# Shaping a nanobody for a DUF38 protein

A tyrosine on a loop of the target sits amid several side chains of the starting nanobody. The target is a DUF38 domain-containing protein from Caenorhabditis nigoni, possibly a single domain of it.

Target sequence: MSFREETELLDFLPFFNPSSLKEIRLNIGRENVGKVFEFSEISKSDQWKNAKILALNTFFMMENLENFKEITMYLENISVDIILKFKKVFLTSASMEKAEISFYNFDEDEQLDEIFGEAVRHVPKTQWFLKILEDSQQILSIEMTFDRFSFSRIERKDVPENAVLSNS

Starting nanobody: QVQLQESGGGLVQPGGSLRLSCAASGLTPGARHMSWYRQAPGKERELVATTPLRRDKTQYADSVKGRFTISRDNAKNTVSLQMNSLKPEDTAVYYCNLLVLEFLSRTNYWGQGTQVTVSS

The two are predicted to dock like this:
């Protein structure tokens, strides 16, 4: 579904039954690439709150995401700031299981070890493993390739033996 | 639609060189990266080198850094892989790849592959 403004979405989304709507896919047209959407009204809707999967091709305010199980983003440019906002969502959400960002440009590679700790490197993958809680058996797995960042929850038993667990 | 055609494979002695070429047609505005992958018998396909189409930020597998160079010619929609100081471990089928990011999709297109054999 393509929009230019939140008001277009507000006219459309309320007609869906919240109990049946599982996935929200928002396609911002090429002419609006780089426009930051707030979604302040639509993110309060029952449709938004009951959906499990969010997919979108724009950056927006990273609020009201705690209900989603999966998020997918398709961005021309990403930054450490965006990556840290996804990390925060993973650490505060009870339901979030997976987030994936497909990207074209990322120029802050050198900062990632300072932010996430020691990586396991097997080209094309770079991986970090962070404790979610001090004694948790749940680990945040972060994987980067040349075109993707992926965040997922894994169990401690599934962490590679040569990996270093870092604090979140 | 999108078509990728590799050429330049062959048999070469250790320490030799080859240049692979990949011609692309049917590109869309969402085309982002062209890459070379390789697959040796009994192994998974692995990234060798990648380049974005509209900027300079090439990346290489550690096993080929300093020996292989990826380059592109945007006027011809062609990507090349210069392979120097070849080793028997470089023996594989080499595949050209095009990555397309369009709106809410991520698509990989593959060529049919070209064989590179490094042997005495």
């Amino acid at each position: 579904m393509s929009f230019r403004e939140e008001t277009e979405l507000l006219d459309f989304l309320p007609f869906f039954n919240p109990s049946s709507l599982k996935e929200i896919r928002l396609n911002i047209g090429r002419e609006n690439v780089g426009k930051v959407f707030e979604f302040s009204e639509i993110s309060k809707s029952d449709q938004w709150k009951n959906a499990k999967i969010l997919a979108l091709n724009t950056f927006f305010m990273m609020e009201n995401l705690e209900n989603f199980k999966e998020i997918t983003m398709y961005l021309e440019n990403i930054s450490v700031d965006i990556i840290l906002k996804f990390k925060k969502v993973f650490l505060t959400s009870a339901s979030m299981e997976k987030a994936e960002i497909s990207f074209y440009n990322f120029d802050e590679d050198e900062q990632l070890d300072e932010i996430f700790g020691e990586a396991v490197r097997h080209v094309p993958k770079t991986q970090w493993f962070l404790k979610i809680l001090e004694d948790s058996q749940q680990i945040l797995s972060i994987e980067m390739t040349f075109d993707r960042f992926s965040f997922s929850r894994i169990e401690r038993k599934d962490v590679p033996e040569n990996a270093v667990l870092s604090n979140s | 639609q999108v078509q990728l055609q590799e050429s330049g494979g062959g048999l070469v002695q250790p320490g030799g060189s080859l240049r692979l070429s990949c011609a692309a047609s049917g590109l869309t505005p969402g085309a982002r990266h062209m890459s070379w992958y390789r697959q040796a018998p009994g192994k998974e396909r692995e990234l060798v080198a990648t380049t974005p189409l509209r900027r300079d930020k090439t990346q290489y597998a550690d096993s080929v850094k300093g020996r292989f160079t990826i380059s592109r010619d945007n006027a011809k929609n062609t990507v090349s892989l210069q392979m120097n100081s070849l080793k028997p471990e470089d023996t594989a089928v080499y595949y050209c790849n095009l990555l397309v990011l369009e709106f809410l999709s991520r698509t990989n297109y593959w060529g049919q592959g070209t064989q590179v054999t490094v042997s005495s």

The structures and outcomes here all come from computation, and none was measured at the bench. Numbering is sequential along each chain, with no antibody scheme, so the target's central Tyr104 and the binder's Leu104 share a number. All mutations are in the binder, and each step is made on the running best and compared with it.

## S35R + L101W

Binder Ser35 in CDR1 grazes target Phe146, and Leu101 in CDR3 rests on target Ser102 and Phe103. What does S35R + L101W do?

Predicted affinity is about the same, so the starting design stays. Arg35 forms a salt bridge with target Asp147, and Trp101 extends its reach to target Tyr74 and Leu75. Losses elsewhere, including binder His33's contact with target Phe146, may offset these gains.

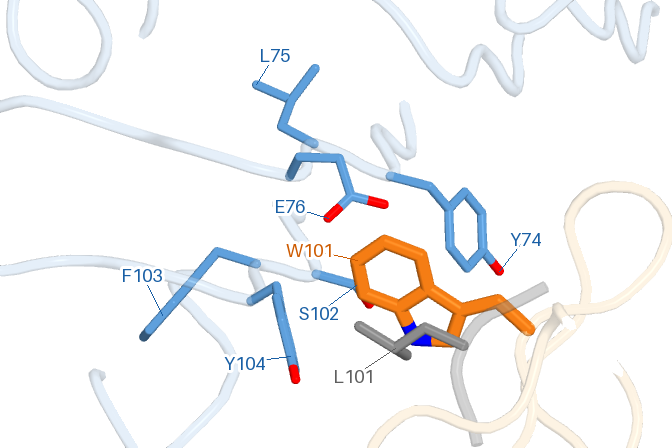
L101W beside target Tyr74, Leu75, Ser102 and Phe103, with the old side chain gray, the new one orange and the target's residues blue. The close-ups each come from a single predicted structure, whose polar contacts are dashed; the text follows the consensus of the predictions, so the two can differ.

## L104F

Binder Leu104 in CDR3 lies against target Arg25, Leu26, Asn27, Leu56, Asn57 and Tyr74, making backbone hydrogen bonds to Arg25 and Tyr74. How does L104F fare here?

It scores below the running best and is dropped. Phenylalanine keeps most of the packing, trading target Asn57 for Ala55, but the backbone hydrogen bonds disappear. The ring may hold the loop slightly off the target's strands.

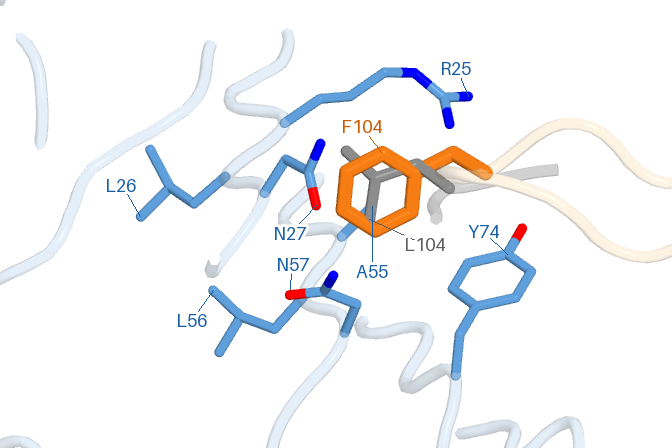
L104F among target Arg25, Leu26, Asn27, Ala55, Leu56 and Tyr74.

## L104Y

L104Y puts a ring with a hydroxyl where binder Leu104 packs and hydrogen-bonds to target Arg25 and Tyr74. What follows?

Predicted affinity is lower, and leucine stays. The new tyrosine retains the backbone bond to target Tyr74 but loses the one to Arg25, along with the packing on Leu56 and Asn57. Again, shape is a plausible cause.

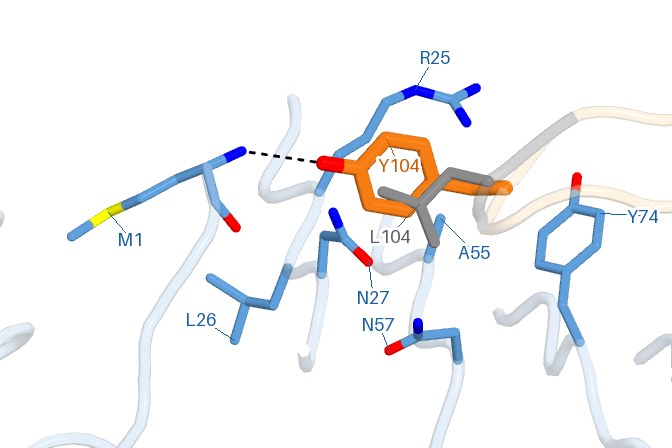
L104Y near target Arg25, Asn27, Ala55 and Tyr74.

## L99F + F103E

In CDR3, binder Leu99 touches target Asp147 and binder Phe103 touches target Asn27. What comes of L99F + F103E?

The pair is expected to hurt badly and is discarded. The nanobody can no longer be placed reliably, so its new contacts are unknown. Replacing a packed ring with a charge could be costly, but the mutations cannot be separated here.

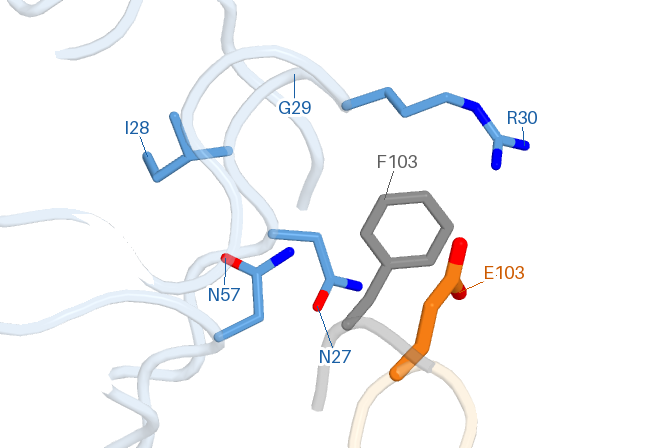
F103E in the vicinity of target Asn27, Arg30 and Asn57.

## L104W

How does the largest side chain, introduced by L104W, compare with binder Leu104 on the strands around target Arg25 and Tyr74?

It scores below leucine, which is kept. Tryptophan packs broadly and holds the backbone bond to target Tyr74. Like the other rings, though, it loses the bond to target Arg25 and its own contact with Asn57, suggesting that a branched aliphatic chain seats the loop better.

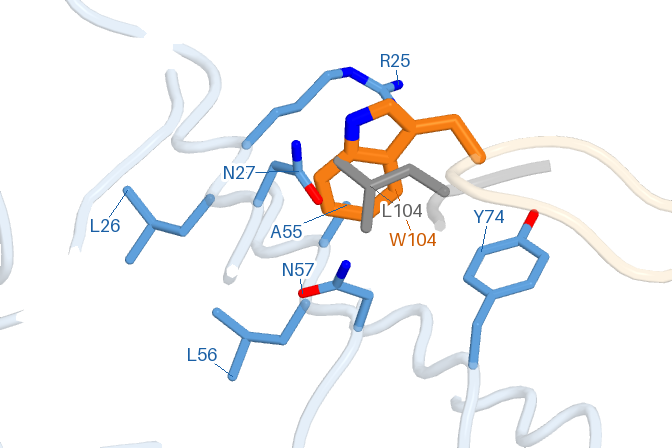
L104W among target Arg25, Leu26, Asn27, Leu56 and Tyr74.

## R32Y + R106N

Binder Arg32 in CDR1 pairs with target Glu76 and leans on Tyr104, while binder Arg106 in CDR3 pairs with target Asp147. Each also lies near a like charge, target Arg30 and Arg148 respectively. What is the effect of R32Y + R106N?

Predicted affinity is far lower, and both arginines stay. No dependable binding arrangement emerges. The lost salt bridges may outweigh any relief from repulsion.

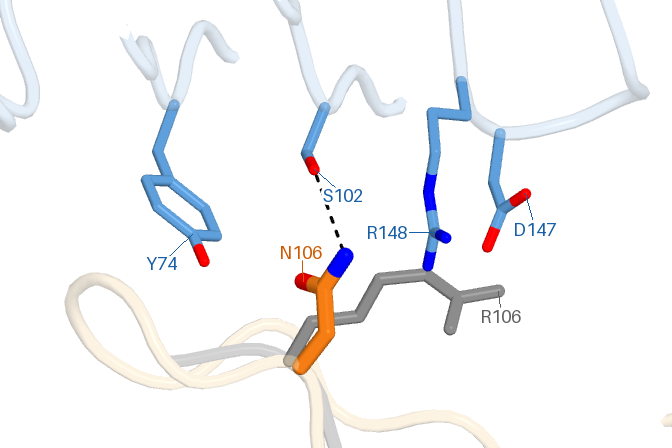
R106N near target Ser102, Asp147 and Arg148.

## P29H

Binder Pro29 in CDR1 rests against target Arg30. Does P29H make a difference?

The prediction hardly moves, and proline is retained. Histidine touches the same target arginine, so this position appears to have some tolerance.

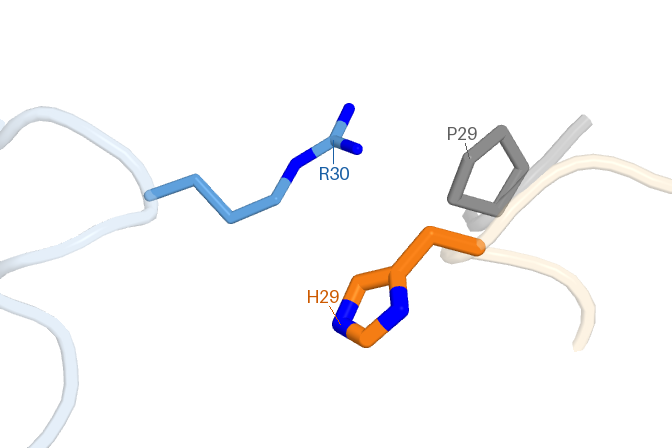
P29H next to target Arg30.

## Q59Y

Binder Gln59 in CDR2 only brushes target Phe146. What happens with the aromatic ring of Q59Y?

The mutation is expected to hurt and is left behind. The modelled placement becomes uncertain, and glutamine's faint contact does not explain why.

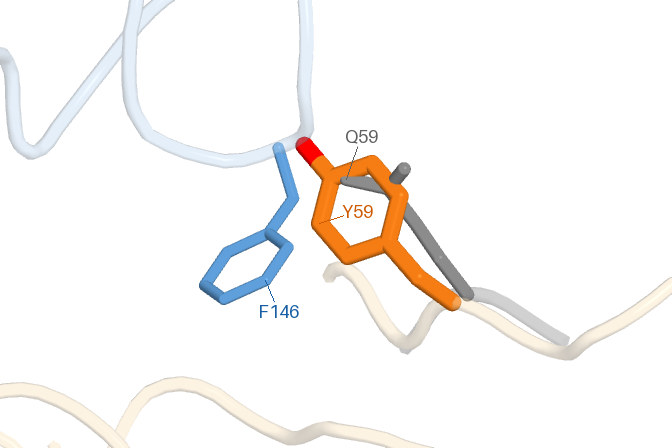
Q59Y near target Phe146.

## H33W + F103Y

Binder His33 in CDR1 contacts target Tyr104 and Phe146, and binder Phe103 contacts target Asn27. How does H33W + F103Y compare?

Predicted affinity is higher, making this the running best. Both new residues keep the same partners, and binder Leu99 now also reaches target Phe146. Tryptophan's broad face may suit the aromatic patch, although the new tyrosine could contribute too.

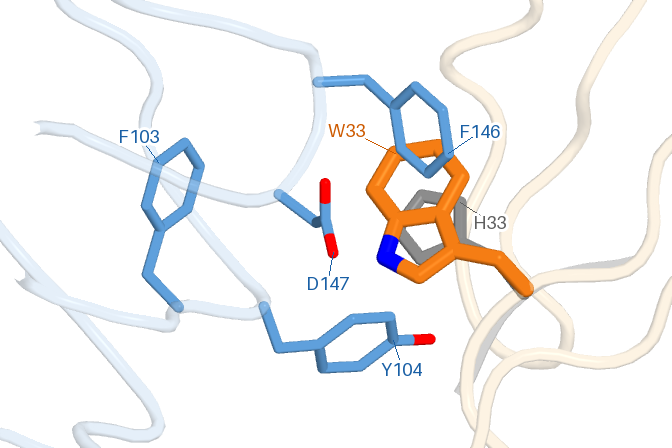
H33W with target Tyr104, Phe146 and Asp147.

## G30I + R32Y + L104P

Binder Gly30 in CDR1 skims target Arg30, binder Arg32 engages target Glu76 and Tyr104, and binder Leu104 sits on the strands. Where does G30I + R32Y + L104P lead?

It scores far below the running best and is dropped. Ile30 finds no lasting partner, and Tyr32 keeps target Tyr104 without the salt bridge. Pro104 touches only target Asn57. Proline has no backbone NH to donate and restricts the loop, making it a likely contributor.

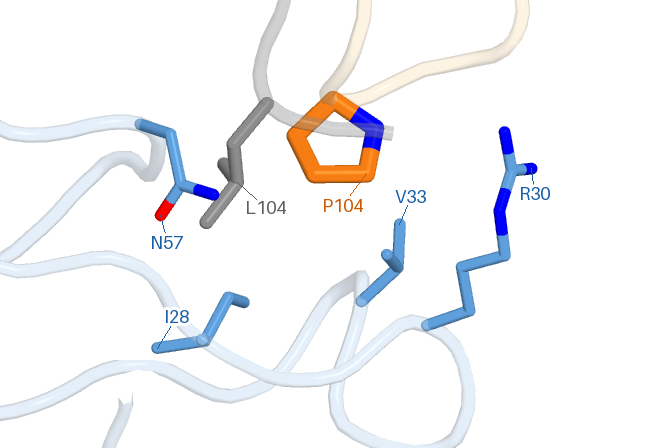
L104P near target Ile28, Arg30 and Asn57, with the old binder overlaid on the new pose.

## R32S + L99F + S105G

Binder Arg32 contacts target Glu76 and Tyr104, Leu99 lies on target Phe146 and Asp147, and Ser105 in CDR3 grazes target Tyr74. What does R32S + L99F + S105G bring?

Predicted affinity is essentially unchanged, so none is adopted. Ser32 makes a backbone hydrogen bond to target Tyr104, while binder Arg54 picks up target Glu76, perhaps compensating for the missing arginine. Gly105 remains marginal, and binder Leu104 loses its bond to target Tyr74. Phe99 keeps leucine's partners, which casts suspicion on F103E in the earlier pair, though the background differs.

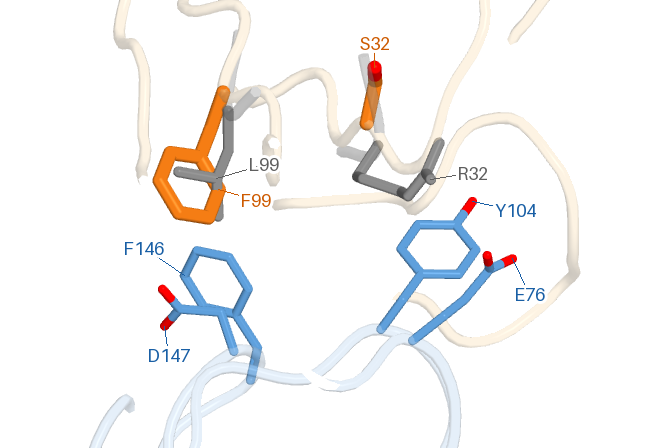
L99F and R32S with target Glu76, Tyr104, Phe146 and Asp147.

## R55F + L101I + N108D

Binder Arg55 in CDR2 hydrogen-bonds to target Asn105 and pairs with Asp107. Binder Leu101 rests on target Ser102 and Phe103, and Asn108 in CDR3 has no regular partner. How does R55F + L101I + N108D turn out?

The combination is expected to help and becomes the running best. Phe55 lies against target Tyr104 and Asn105, Ile101 shifts to target Tyr74, and Asp108 stays out of contact. Binder Arg32 exchanges its salt bridge for a backbone bond to target Tyr104, and binder Leu53 bonds there too. A closer fit around that tyrosine may repay the lost charge pairs, but no single mutation can be credited.

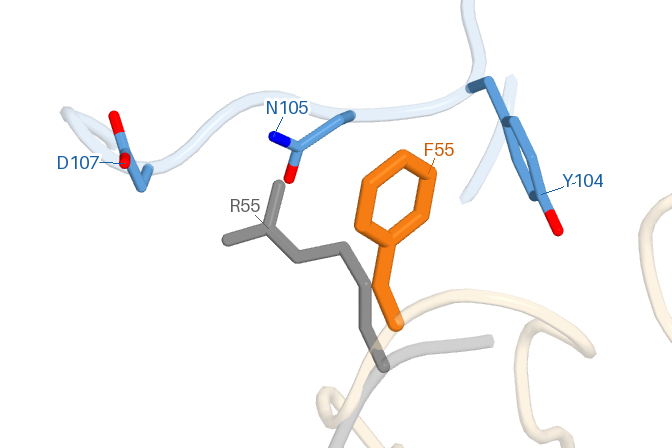
R55F beside target Tyr104, Asn105 and Asp107.

## T50D

Binder Thr50 in CDR2 sits against target Phe146. What does T50D change?

Predicted affinity is much lower, so threonine stays. The complex has no trustworthy pose. Aspartate probably pays heavily for shedding water against a nonpolar ring.

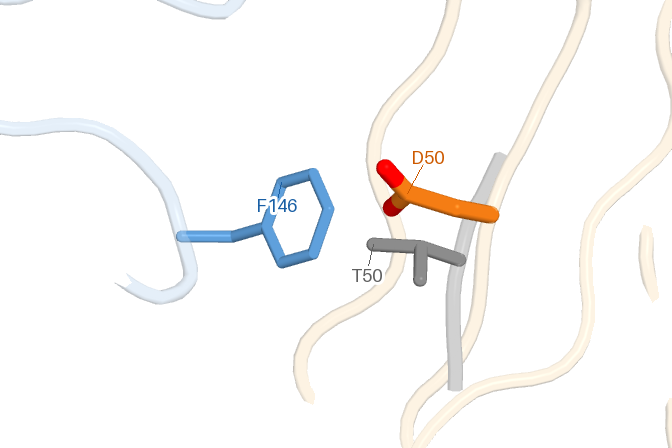
T50D next to target Phe146.

## P52S

Binder Pro52 in CDR2 presses on target Tyr104. What is the result of P52S?

It scores above the running best and takes its place. Serine itself only grazes the target tyrosine. Binder Lys57 trades a salt bridge with target Asp109 for one with Asp107, and binder Gln59 meets target Val123, while a few other contacts fade. Removing proline's constraint may let CDR2 settle differently.

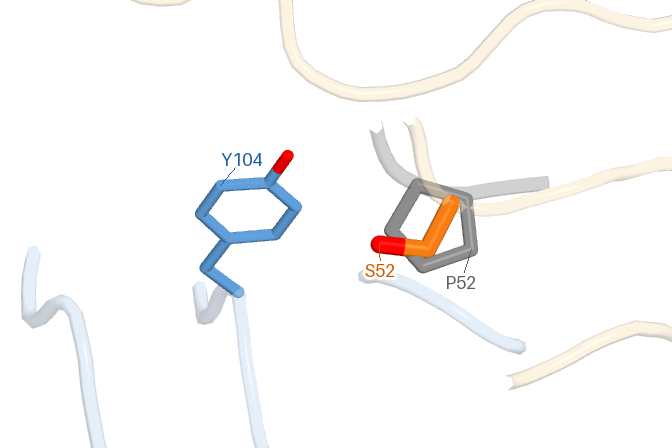
P52S beside target Tyr104.

## P29I + L53K + F55I

Binder Pro29 now just brushes target Arg30, Leu53 in CDR2 skims target Tyr104, and Phe55 covers target Tyr104 and Asn105. How does P29I + L53K + F55I do?

These mutations are expected to hurt and are not kept. None of the new side chains holds a lasting contact. Binder Arg32 and Arg54 lose their backbone bonds to target Tyr104, and Arg54 switches from target Glu76 to Asp107. Losing the ring at binder position 55 may be part of the cause.

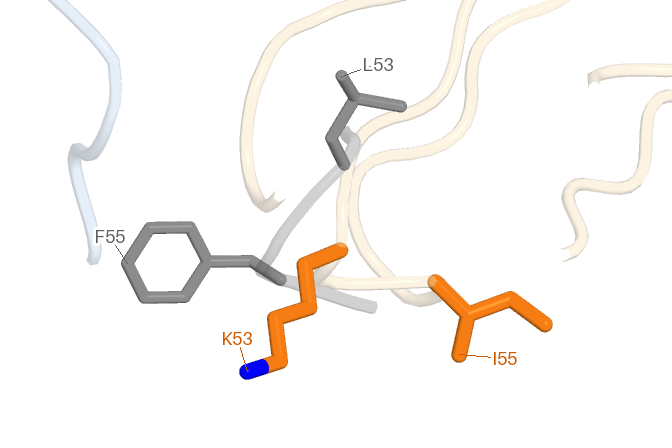
F55I and L53K, with the old binder overlaid on the new pose and no target residue near enough to draw.

## R32K + R54S + K57D

Binder Arg32 and CDR2's Arg54 both grip target Tyr104, with Arg54 also pairing with Glu76. Binder Lys57 bonds to target Asn105, the Phe106 backbone and Asp107. What about R32K + R54S + K57D?

The variant scores far below the running best and is set aside. Its position on the target is unresolved. Removing one positive charge and reversing another probably suits this acidic stretch poorly.

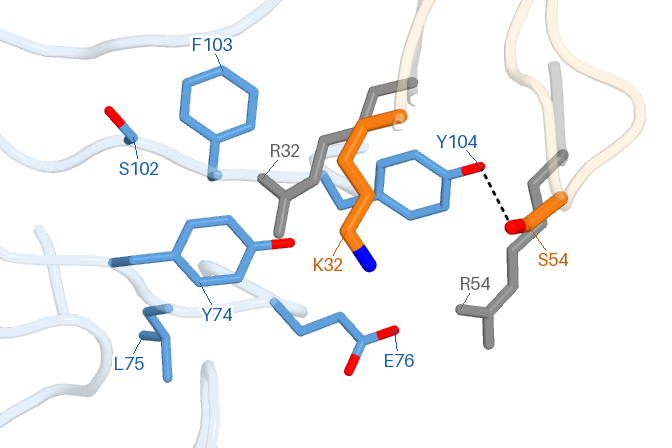
R32K and R54S near target Glu76, Phe103 and Tyr104.

## L53F + L104V + R106K

Binder Leu53 skims target Tyr104, binder Leu104 spans the strands from target Arg25 to Tyr74, and binder Arg106 pairs with target Asp147. What does L53F + L104V + R106K yield?

Predicted affinity is far lower, so the running best stands. Phe53 adds a backbone bond to target Tyr104, and Lys106 preserves the salt bridge. Val104 keeps target Tyr74 and Ala55 through Asn57 but loses Arg25 through Asn27, including the backbone bond to Arg25. Valine's shorter reach is the likeliest explanation, though it is not tested alone.

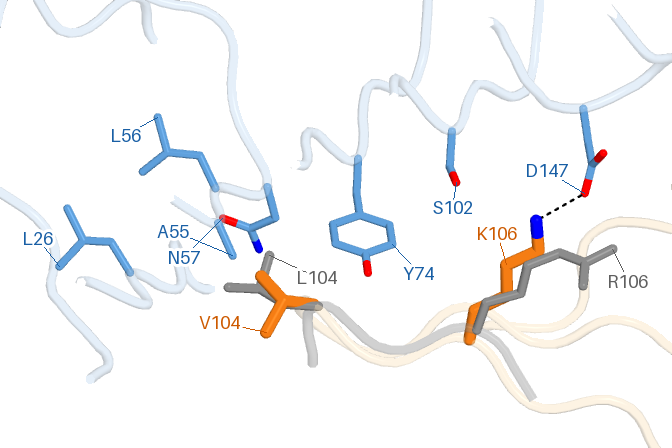
L104V and R106K with target Leu26, Leu56, Tyr74 and Asp147.

## The resulting design

The best design overall carries H33W + P52S + R55F + L101I + F103Y + N108D. Its predicted affinity is far higher than the starting nanobody's, and its interface is modelled with confidence.

Final sequence: QVQLQESGGGLVQPGGSLRLSCAASGLTPGARWMSWYRQAPGKERELVATTSLRFDKTQYADSVKGRFTISRDNAKNTVSLQMNSLKPEDTAVYYCNLLVIEYLSRTDYWGQGTQVTVSS

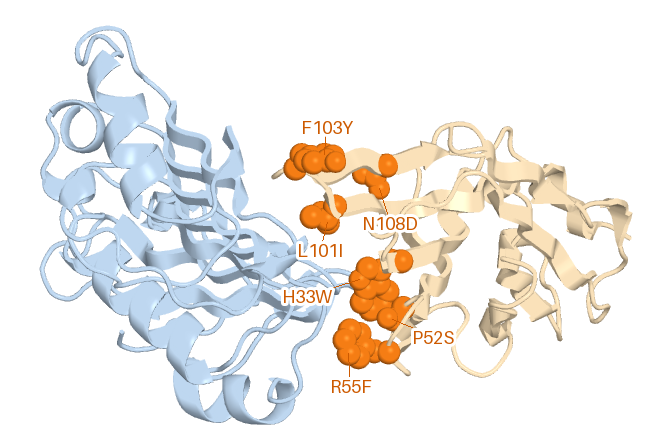
The whole final complex, with the target pale blue, the binder pale orange and side chains that differ from the start as orange spheres.

## What this target wants

The predictions favor leucine at binder position 104, packed on the strands with backbone bonds to target Arg25 and Tyr74. Aromatic replacements score lower on their own, and proline and valine appear only in combinations that score far lower.

Around target Tyr104 and Phe146, the favored design offers the rings of binder Trp33 and Phe55, each introduced alongside other mutations. Framework Leu47 and uncharged Thr50 help cover the target phenylalanine, and serine is preferred to proline at binder position 52.

Positive side chains meet the acidic residues: binder Arg54 with target Glu76, binder Lys57 with target Asp107, and binder Arg106 with target Asp147. The predictions favor keeping these, although they are only changed in combinations. They argue against aspartate at binder position 50, tyrosine at 59 and, less certainly, an acid at 57 or 103.